# Fitting a minibinder to a neutral metalloproteinase

How does a protein grip a surface made largely of loops? This site on a neutral metalloproteinase mixes small nonpolar side chains, exposed backbone and scattered charges, and a binder must make up for the water it strips from each polar group.

Target sequence: MGNHACFCTIVPPHMVDALAQADDPELREMGLQTQELSHQQRQQRVQTVPAAPTVAAMEAATDRPDRTVFDARQGSDLPGNRIRGEQDPPSADPADNQAYDSLGATFTFYYEVFQRRSIDNAGLPLNATVHYGQNFNNAFWNGEQMVFGDGDRRTLQNFTGCLDVIAHELTHGVTQYSGGLDYEGQAGALNESISDVFGSLAKQYALRQTADQADWLIGAGVLGPGIKGVALRSMKEPGTAYNDPLFGKDPQPAVMAHYVNTERDHGGVHINSGIPNYAFYLVADALGGFAWEKAGRIWYQTLTSGSLPSSADFATFAHATTECAHSLFGAGAEEDAVRKAWAQVGVNNNG

Starting minibinder, 87 residues: MKFTELPLAEQQAQFAEFLRELFAGKSNVDIDLESFAKELISLSAQGDPKNPRLQALYKQLGVVLRKNGVSGPQYVNGFREFVKRKQ

Predicted structure:
Amino acid sequence: MGNHACFCTIVPPHMVDALAQADDPELREMGLQTQELSHQQRQQRVQTVPAAPTVAAMEAATDRPDRTVFDARQGSDLPGNRIRGEQDPPSADPADNQAYDSLGATFTFYYEVFQRRSIDNAGLPLNATVHYGQNFNNAFWNGEQMVFGDGDRRTLQNFTGCLDVIAHELTHGVTQYSGGLDYEGQAGALNESISDVFGSLAKQYALRQTADQADWLIGAGVLGPGIKGVALRSMKEPGTAYNDPLFGKDPQPAVMAHYVNTERDHGGVHINSGIPNYAFYLVADALGGFAWEKAGRIWYQTLTSGSLPSSADFATFAHATTECAHSLFGAGAEEDAVRKAWAQVGVNNNG
Amino acid sequence: MKFTELPLAEQQAQFAEFLRELFAGKSNVDIDLESFAKELISLSAQGDPKNPRLQALYKQLGVVLRKNGVSGPQYVNGFREFVKRKQ
């Protein structure tokens, strides 16, 4: 099982675990239900093989998205009831339209910036299901489509309203189709970091923000009312996104000296992703301008080059980004920024 | 000309040839590619994407792709390049 054909979620397991262990019995029950549905989805993915793309899909134009939004009606059967495709008017339900628009914005980002034709670079249809489960406190890419819970609206909410969440999850698909990264240990933390990087860049692109205008937050607006925090993660200041009695303190490290050794979360893939997230932020901040033009291009070429092993650790990835910076821009400010960023986070890139 | 605008027999022949190229050198191909392509294209041309047999054929093809390490992009891009070469 080299590639995760695979259940990749936006909310880290330690936050869902906190809900499942909450003193409030209603929150605890909803956390346990989220854990159970997540477990069921992982088992279904392991046991199934997706159908081949149809002849019609392979013949379709690849310079524009082919989107379809479905409604699970708070059930767990996927994809659910079809609500809106490319030829349909907007729905009366804001969640449908948010999912539809964010799929489009993510497609446009990848197409206009990287000349990438959907997440598989071959025009893959972009399907999303909204209203999955009852108070389901997550959103995920299941290897074939986006799936959005509504959250419990007390602790977690608004998954369809956050472009960076959708782009994060679709980037797991991009990684999957680019050779993959194992979903464990440092490779898994890189896998998560790549999704956060391009999630942030898709948001920056849609908003036409320069690196210094961006908030570098992942999931701003996902935390419910009364939760003490601003987002699920901060790339600019890992470990500062929240500090709340229910969820605890954001555990993400910014540097290797604070790397978290754990067996939970596939070796802490949503935790240790803070280190490469901070490295990317440092590159983007040093170079200025629009982060997708240089820093993002370096990371994208590194991911899609075909030479990155699926088991890459941070040092391997750091070396690969440095080599891509040199290949794209020559010796100079770009390569220097990459080397300095990895050194600052304590990752050896002497490759 | 689009692949689906070709005469049905030519679509069938070309799709069979495409699958033969795609699986060249692969050892886990447990379907008869010519008859598989003929049936799949015949049903596809009828215009009912929800036809249960057609869905089963695409599911079966997905299994054969996986067994032989052929990725989705290899399949899709391979088809597009194949069609271009036939023009």

Every structure and outcome here is computed, with no affinity measurement behind it. Each mutant is made from, and compared with, the best design so far, called the incumbent. Swaps always name binder positions.

## 1. Y75N

Binder Tyr75, in helix 4, lies against target Ala52, Pro53 and Met58 and hydrogen-bonds to the Pro53 backbone. Does Y75N gain or lose predicted affinity?

It loses a great deal, and the incumbent stays. The mutant cannot be placed reliably on the target. Asparagine is probably too short and polar to cover the nonpolar patch beneath the ring.

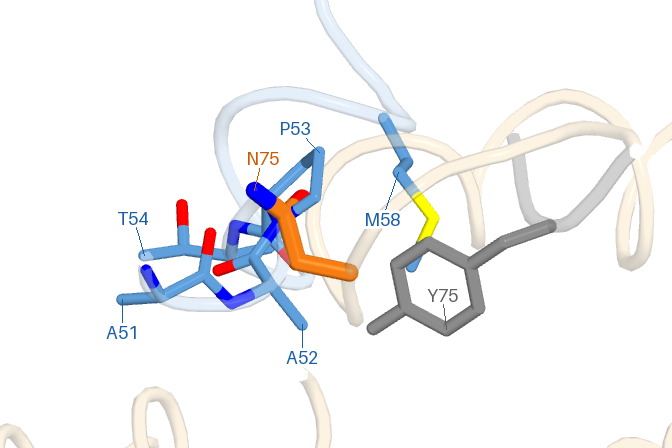
Y75N laid onto the earlier pose, with the old side chain gray, the new one orange and target residues, including Ala52, Pro53 and Met58, blue. Only one of the repeated predictions is pictured each time, with dashes for its possible hydrogen bonds; some don't hold up in repeat predictions, and the text doesn't count them.

## 2. K59L

Binder Lys59, in helix 3, hydrogen-bonds to the backbone of target Val49. Could K59L give a tighter hold?

Yes, a tighter hold is predicted, and this mutant becomes the incumbent. Leu59 rests on target Ala51, while binder Arg66 and Ser71 gain hydrogen bonds to the backbones of target Gly179 and Thr304, respectively. The benefit may come from this wider adjustment as much as from leucine's own contact.

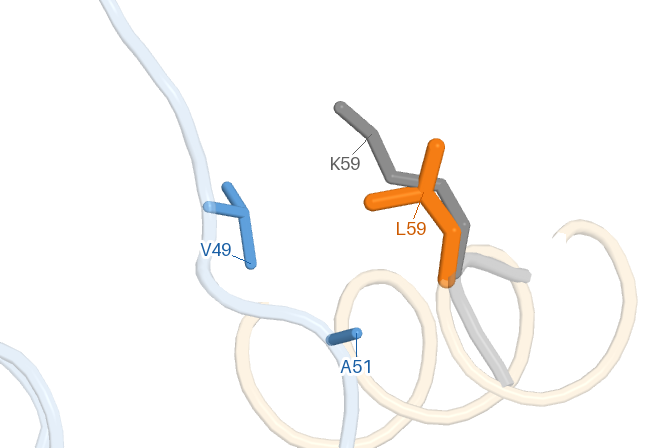
K59L beside target Val49 and Ala51, with the old binder laid onto the new pose.

## 3. R66Q

Binder Arg66, in helix 3, touches target Val49 and Gly179 and hydrogen-bonds to the latter's backbone. Is R66Q enhancing, neutral or detrimental for predicted affinity?

Neutral, so arginine stays. Gln66 keeps the Val49 contact but loses Gly179, suggesting that this hydrogen bond adds little.

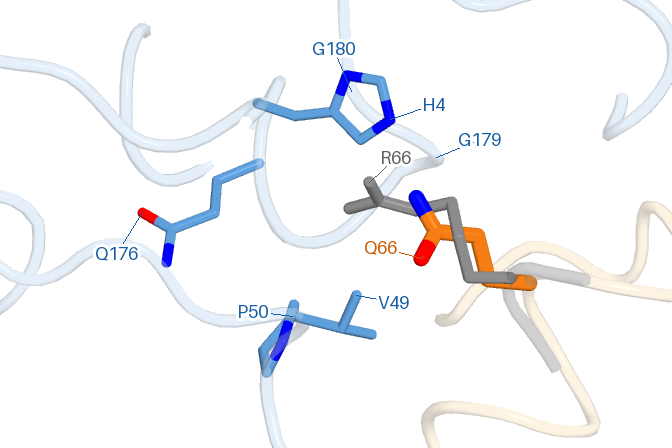
R66Q near target Val49, Gln176 and Gly179.

## 4. Y75R

Binder Tyr75 still covers target Ala52, Pro53 and Met58 and bonds to the Pro53 backbone. Does Y75R compromise binding?

Yes, predicted binding is severely compromised, and the swap is dropped. No dependable binding arrangement emerges. Arginine has ample length, so the patch seems to need something more, probably a broad, uncharged ring.

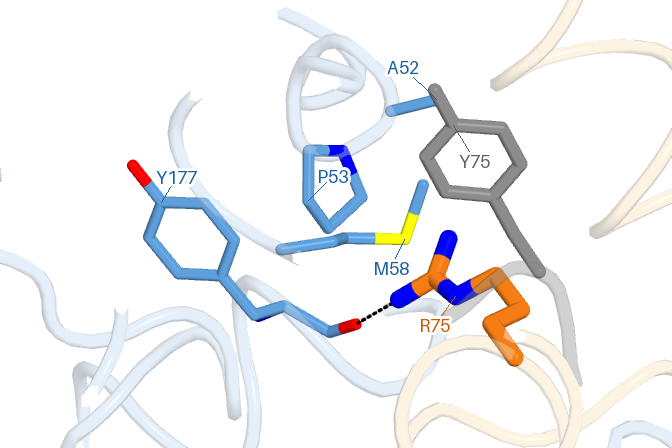
Y75R with target Ala52, Pro53, Met58 and Tyr177.

## 5. F79A

Binder Phe79, in helix 4, presses against target Val55 and Met58. Does F79A gain or lose affinity?

It loses predicted affinity heavily, so Phe79 remains. The binder's placement becomes uncertain. Alanine's methyl group likely leaves a gap where the ring shields these greasy side chains from water.

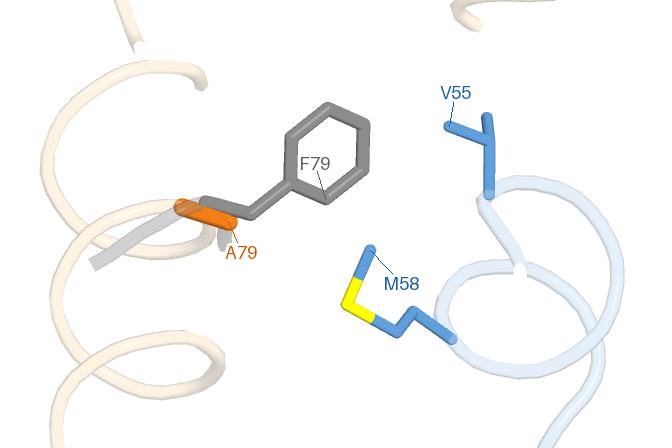
F79A laid onto the earlier pose, beside target Val55 and Met58.

## 6. F3D

Binder Phe3, in the N-terminal loop, touches target Val55, and its backbone hydrogen-bonds to target Glu59. Could F3D tighten the hold?

No, the modelled hold is far looser, and the incumbent stands. There is no trustworthy complex to inspect, but aspartate plausibly both uncovers Val55 and repels Glu59.

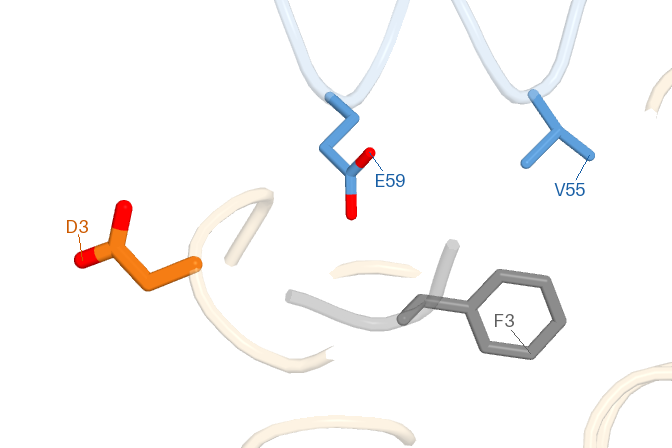
F3D laid onto the earlier pose, beside target Val55 and Glu59.

## 7. Y58N/V63L/P73D

In binder helix 3, Tyr58 lies along target Ala52, Pro53 and Thr54, bonding to the Ala52 and Val55 backbones, while Val63 touches target Val49. Binder Pro73, in helix 4, meets target Ser178 and Thr304. Is Y58N/V63L/P73D enhancing, neutral or detrimental?

Enhancing, by prediction, and all three swaps enter the incumbent. Asp73 forms a salt bridge with target Arg116 and a hydrogen bond to Ser178, still touching Thr304. Asn58 keeps only the backbone bond to Ala52, and Leu63 stays on Val49. The charge pair is a plausible cause, though no swap is tested alone. Binder Tyr75 loses its hydrogen bond, which suggests that its ring matters more.

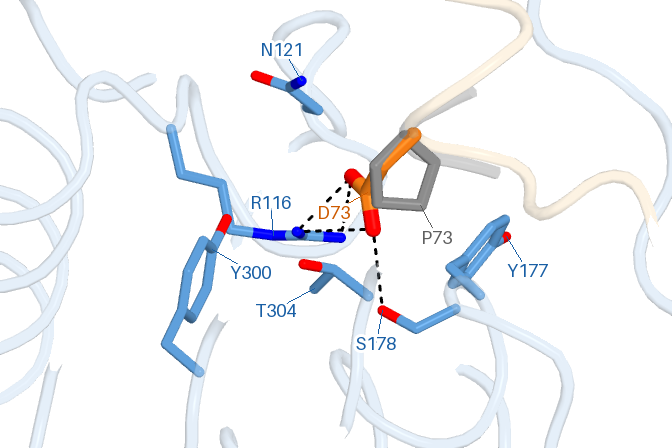
P73D with target Arg116, Ser178 and Thr304.

## 8. L59K

Binder Leu59 sits against target Ala51. Does the reversal L59K compromise binding?

No, predicted binding is intact and about level, so Leu59 stays. Lysine recovers its hydrogen bond to the backbone of target Val49. Leucine's earlier advantage apparently depends on the surrounding sequence, which has since changed.

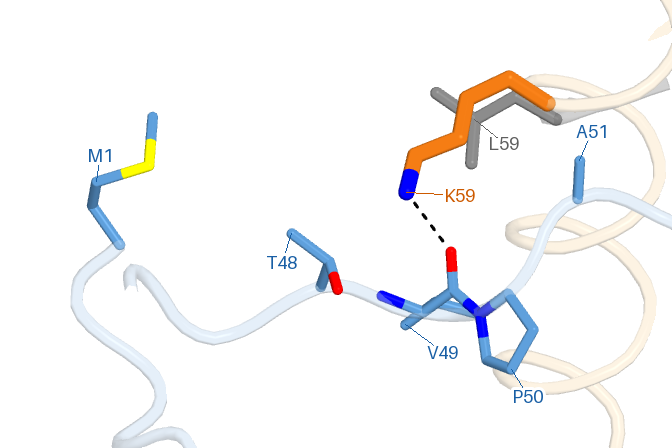
L59K near target Val49, Pro50 and Ala51.

## 9. F3N/D73G/Y75E

Binder Phe3 covers target Val55, binder Asp73 pairs with target Arg116, and binder Tyr75 spans target Ala52, Pro53 and Met58. Does F3N/D73G/Y75E gain or lose affinity?

It suffers a large predicted loss and is discarded. No clear docking position remains. The blame cannot be divided, although earlier mutants suggest that losing either aromatic ring could be enough.

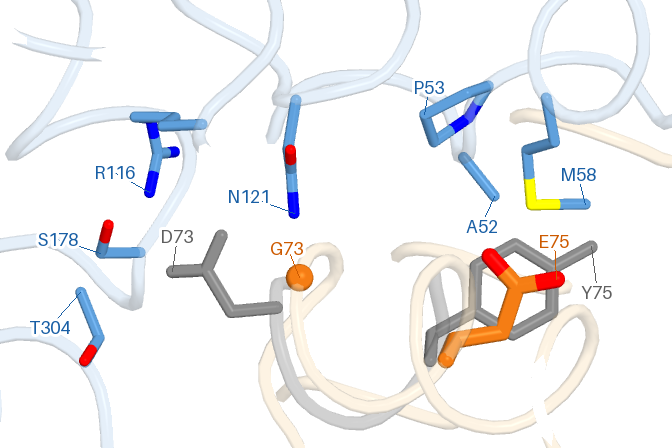
D73G/Y75E laid onto the earlier pose, near target Pro53, Met58, Arg116 and Ser178.

## 10. L65I

Binder Leu65, in helix 3, only grazes target Ala52. Could L65I give a tighter hold?

No, the predicted hold stays similar, and leucine is kept. Isoleucine makes equally faint contact, so moving the side chain's branch probably changes little at the interface.

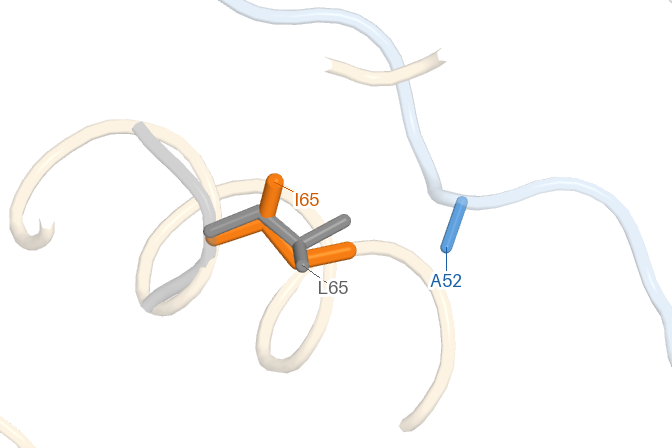
L65I beside target Ala52.

## 11. K2A/N58S/L65K

Binder Lys2, in the N-terminal loop, leans on target Glu59. Binder Asn58 bonds backbone to backbone with target Ala52, which binder Leu65 brushes. Is K2A/N58S/L65K enhancing, neutral or detrimental?

Its computed effect is neutral, and none of it is carried forward. Ala2 and Lys65 scarcely reach the target, while contacts elsewhere are both made and broken. Ser58 preserves the Ala52 bond, as expected for an interaction that uses no side-chain atoms.

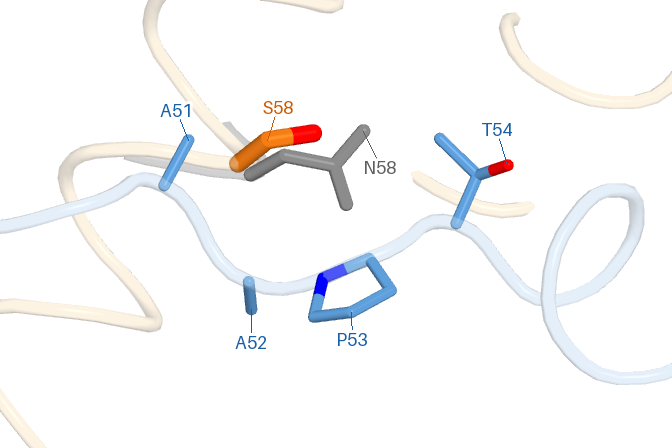
N58S with target Ala51, Ala52, Pro53 and Thr54.

## 12. L63E/R66Q/G72N

Binder Leu63 and Arg66 contact target Val49, with Arg66 also bonding to target Gly179. Binder Gly72, in helix 4, skims target Tyr177 and Ser178. Does L63E/R66Q/G72N compromise binding?

No, modelled binding is much the same, and the incumbent stays. Glu63 and Gln66 still touch Val49, but the Gly179 bond goes. Asn72 meets target Pro53 and Tyr177 and hydrogen-bonds to the target backbone at Asp120 and Tyr177. These new bonds may merely replace bonds to water, or offset losses from the other swaps.

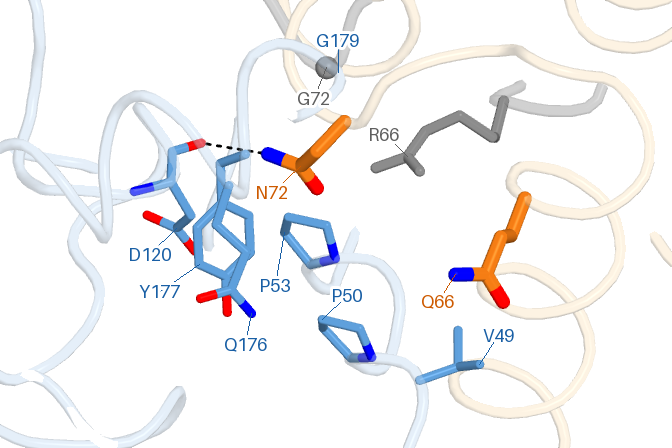
R66Q/G72N with target Val49, Asp120, Tyr177 and Gly179.

## 13. L61V

Binder Leu61, in helix 3, rests against target Ala52. Does L61V gain or lose affinity?

Neither; predicted affinity is essentially unchanged, and Leu61 remains. Valine also reaches Ala52, so a shorter nonpolar side chain seems sufficient.

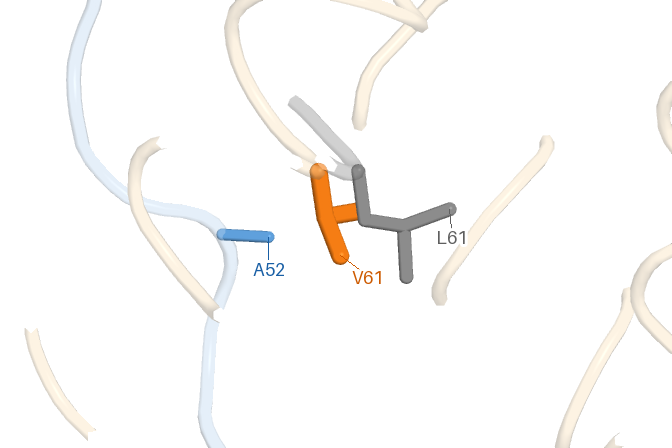
L61V beside target Ala52.

## 14. G62F/G69D/F79M

Binder Gly62, in helix 3, lightly brushes target Val49, Pro50 and Ala52. Binder Gly69, in a loop, just reaches target Gly306, and binder Phe79 covers target Val55 and Met58. Could G62F/G69D/F79M tighten the hold?

No, the computed hold stays similar, leaving the incumbent in place. Phe62 spreads across target Val49 through Ala52 and reaches Tyr177, while Asp69 finds no lasting partner. Met79 retains Val55 and Met58, suggesting that nonpolar bulk can stand in for the ring. Opposing effects could be hidden in the combination.

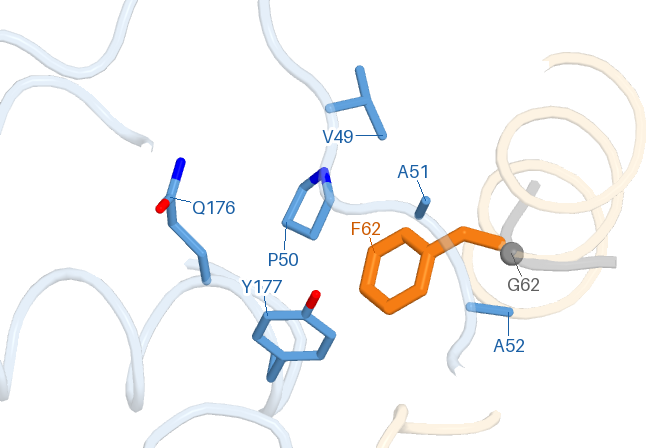
G62F with target Val49, Pro50, Ala51, Ala52 and Tyr177.

## 15. L63F/R66S/V76R

Binder Leu63 and Arg66 lie on target Val49, and Arg66 bonds to target Gly179. Binder Val76, in helix 4, nestles among target Pro53, Met58 and Asn121. Is L63F/R66S/V76R enhancing, neutral or detrimental?

Strongly detrimental in the prediction, so it is dropped. Phe63 and Ser66 keep touching Val49. Arg76 makes wider contact and bonds to the backbones of target Asp120 and Tyr177, but brings its positive charge close to target Arg116. Repulsion and crowding are likely causes, since positions 63 and 66 tolerate other swaps, but V76R is not tested alone.

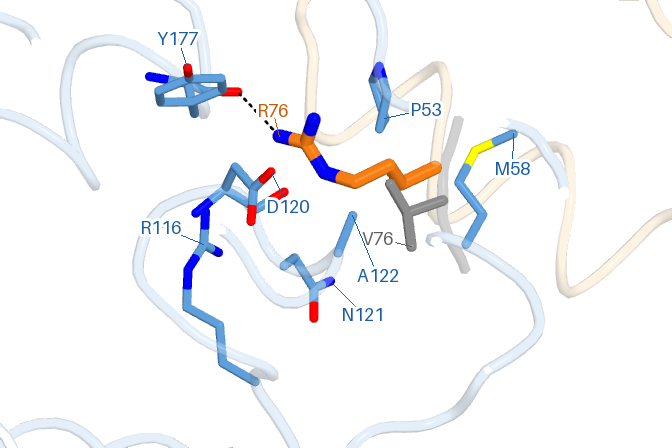
V76R with target Pro53, Met58, Arg116, Asp120 and Tyr177.

## 16. L61M

Binder Leu61 still contacts target Ala52. Does L61M compromise binding?

No, predicted binding is intact but about the same, so leucine stays. Methionine makes the same contact, and this small target residue appears content with nonpolar partners of several shapes.

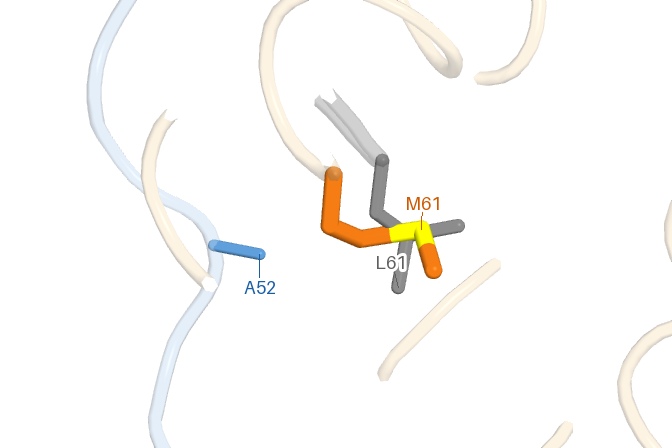
L61M beside target Ala52.

## 17. G62A

Binder Gly62 makes only glancing contact with target Val49, Pro50 and Ala52. Does G62A gain or lose affinity?

It gains predicted affinity and becomes the incumbent. Ala62 settles on target Ala51. Binder Asn58 and Leu59 add contacts with target Ala52 and Val49, respectively, and binder Gly72 gains a backbone bond with target Ser178. Alanine may steady helix 3 and fill a small gap, whereas phenylalanine's bulk, or its companion swaps, may cancel any such benefit.

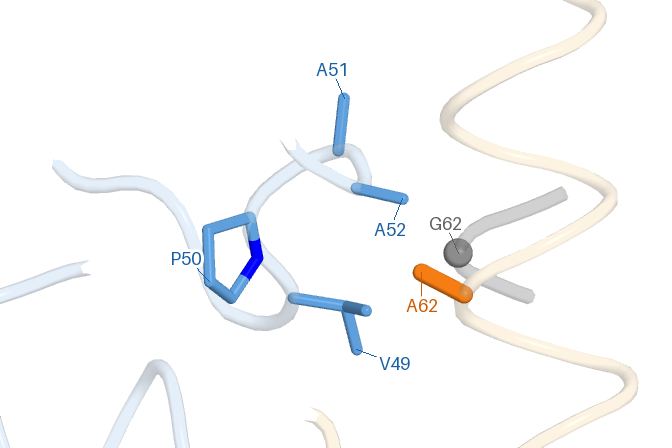
G62A with target Val49, Pro50, Ala51 and Ala52.

## What this target wants

The best design combines Y58N/K59L/G62A/V63L/P73D. It is predicted to bind far better than the start, with a confidently modelled interface.

Final sequence: MKFTELPLAEQQAQFAEFLRELFAGKSNVDIDLESFAKELISLSAQGDPKNPRLQALNLQLALVLRKNGVSGDQYVNGFREFVKRKQ

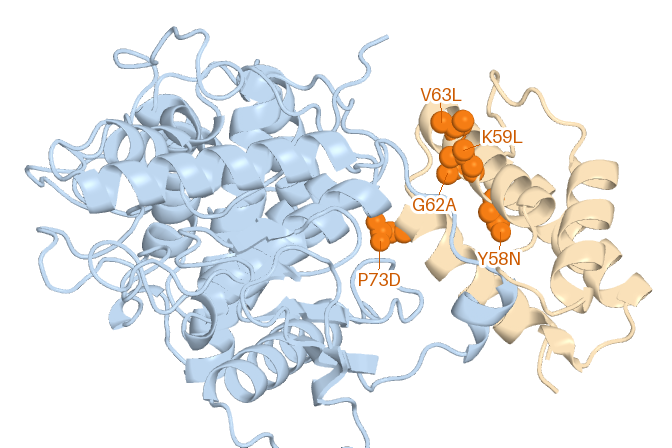
The whole final complex, with the target pale blue, the binder pale orange and side chains that differ from the start as orange spheres.

The predictions favor a nonpolar cover over target Ala52, Pro53, Val55 and Met58. On the binder, that means aromatic rings at positions 3 and 75, a bulky nonpolar residue at 79, and probably a compact one at 76. Beside this core, they favor aspartate at binder position 73 facing target Arg116, though that evidence comes from a combined mutant.

Along binder helix 3, the predictions favor alanine at 62 and retain the backbone bond from 58 to target Ala52. Leucine at 59 helps in one setting and ties with lysine in another, while positions 61, 63, 65 and 66 accept some variety.

They argue against polar or charged replacements at binder positions 3 and 75, against shrinking 79 to alanine, and probably against positive charge at 76, near target Arg116, even when it brings extra hydrogen bonds.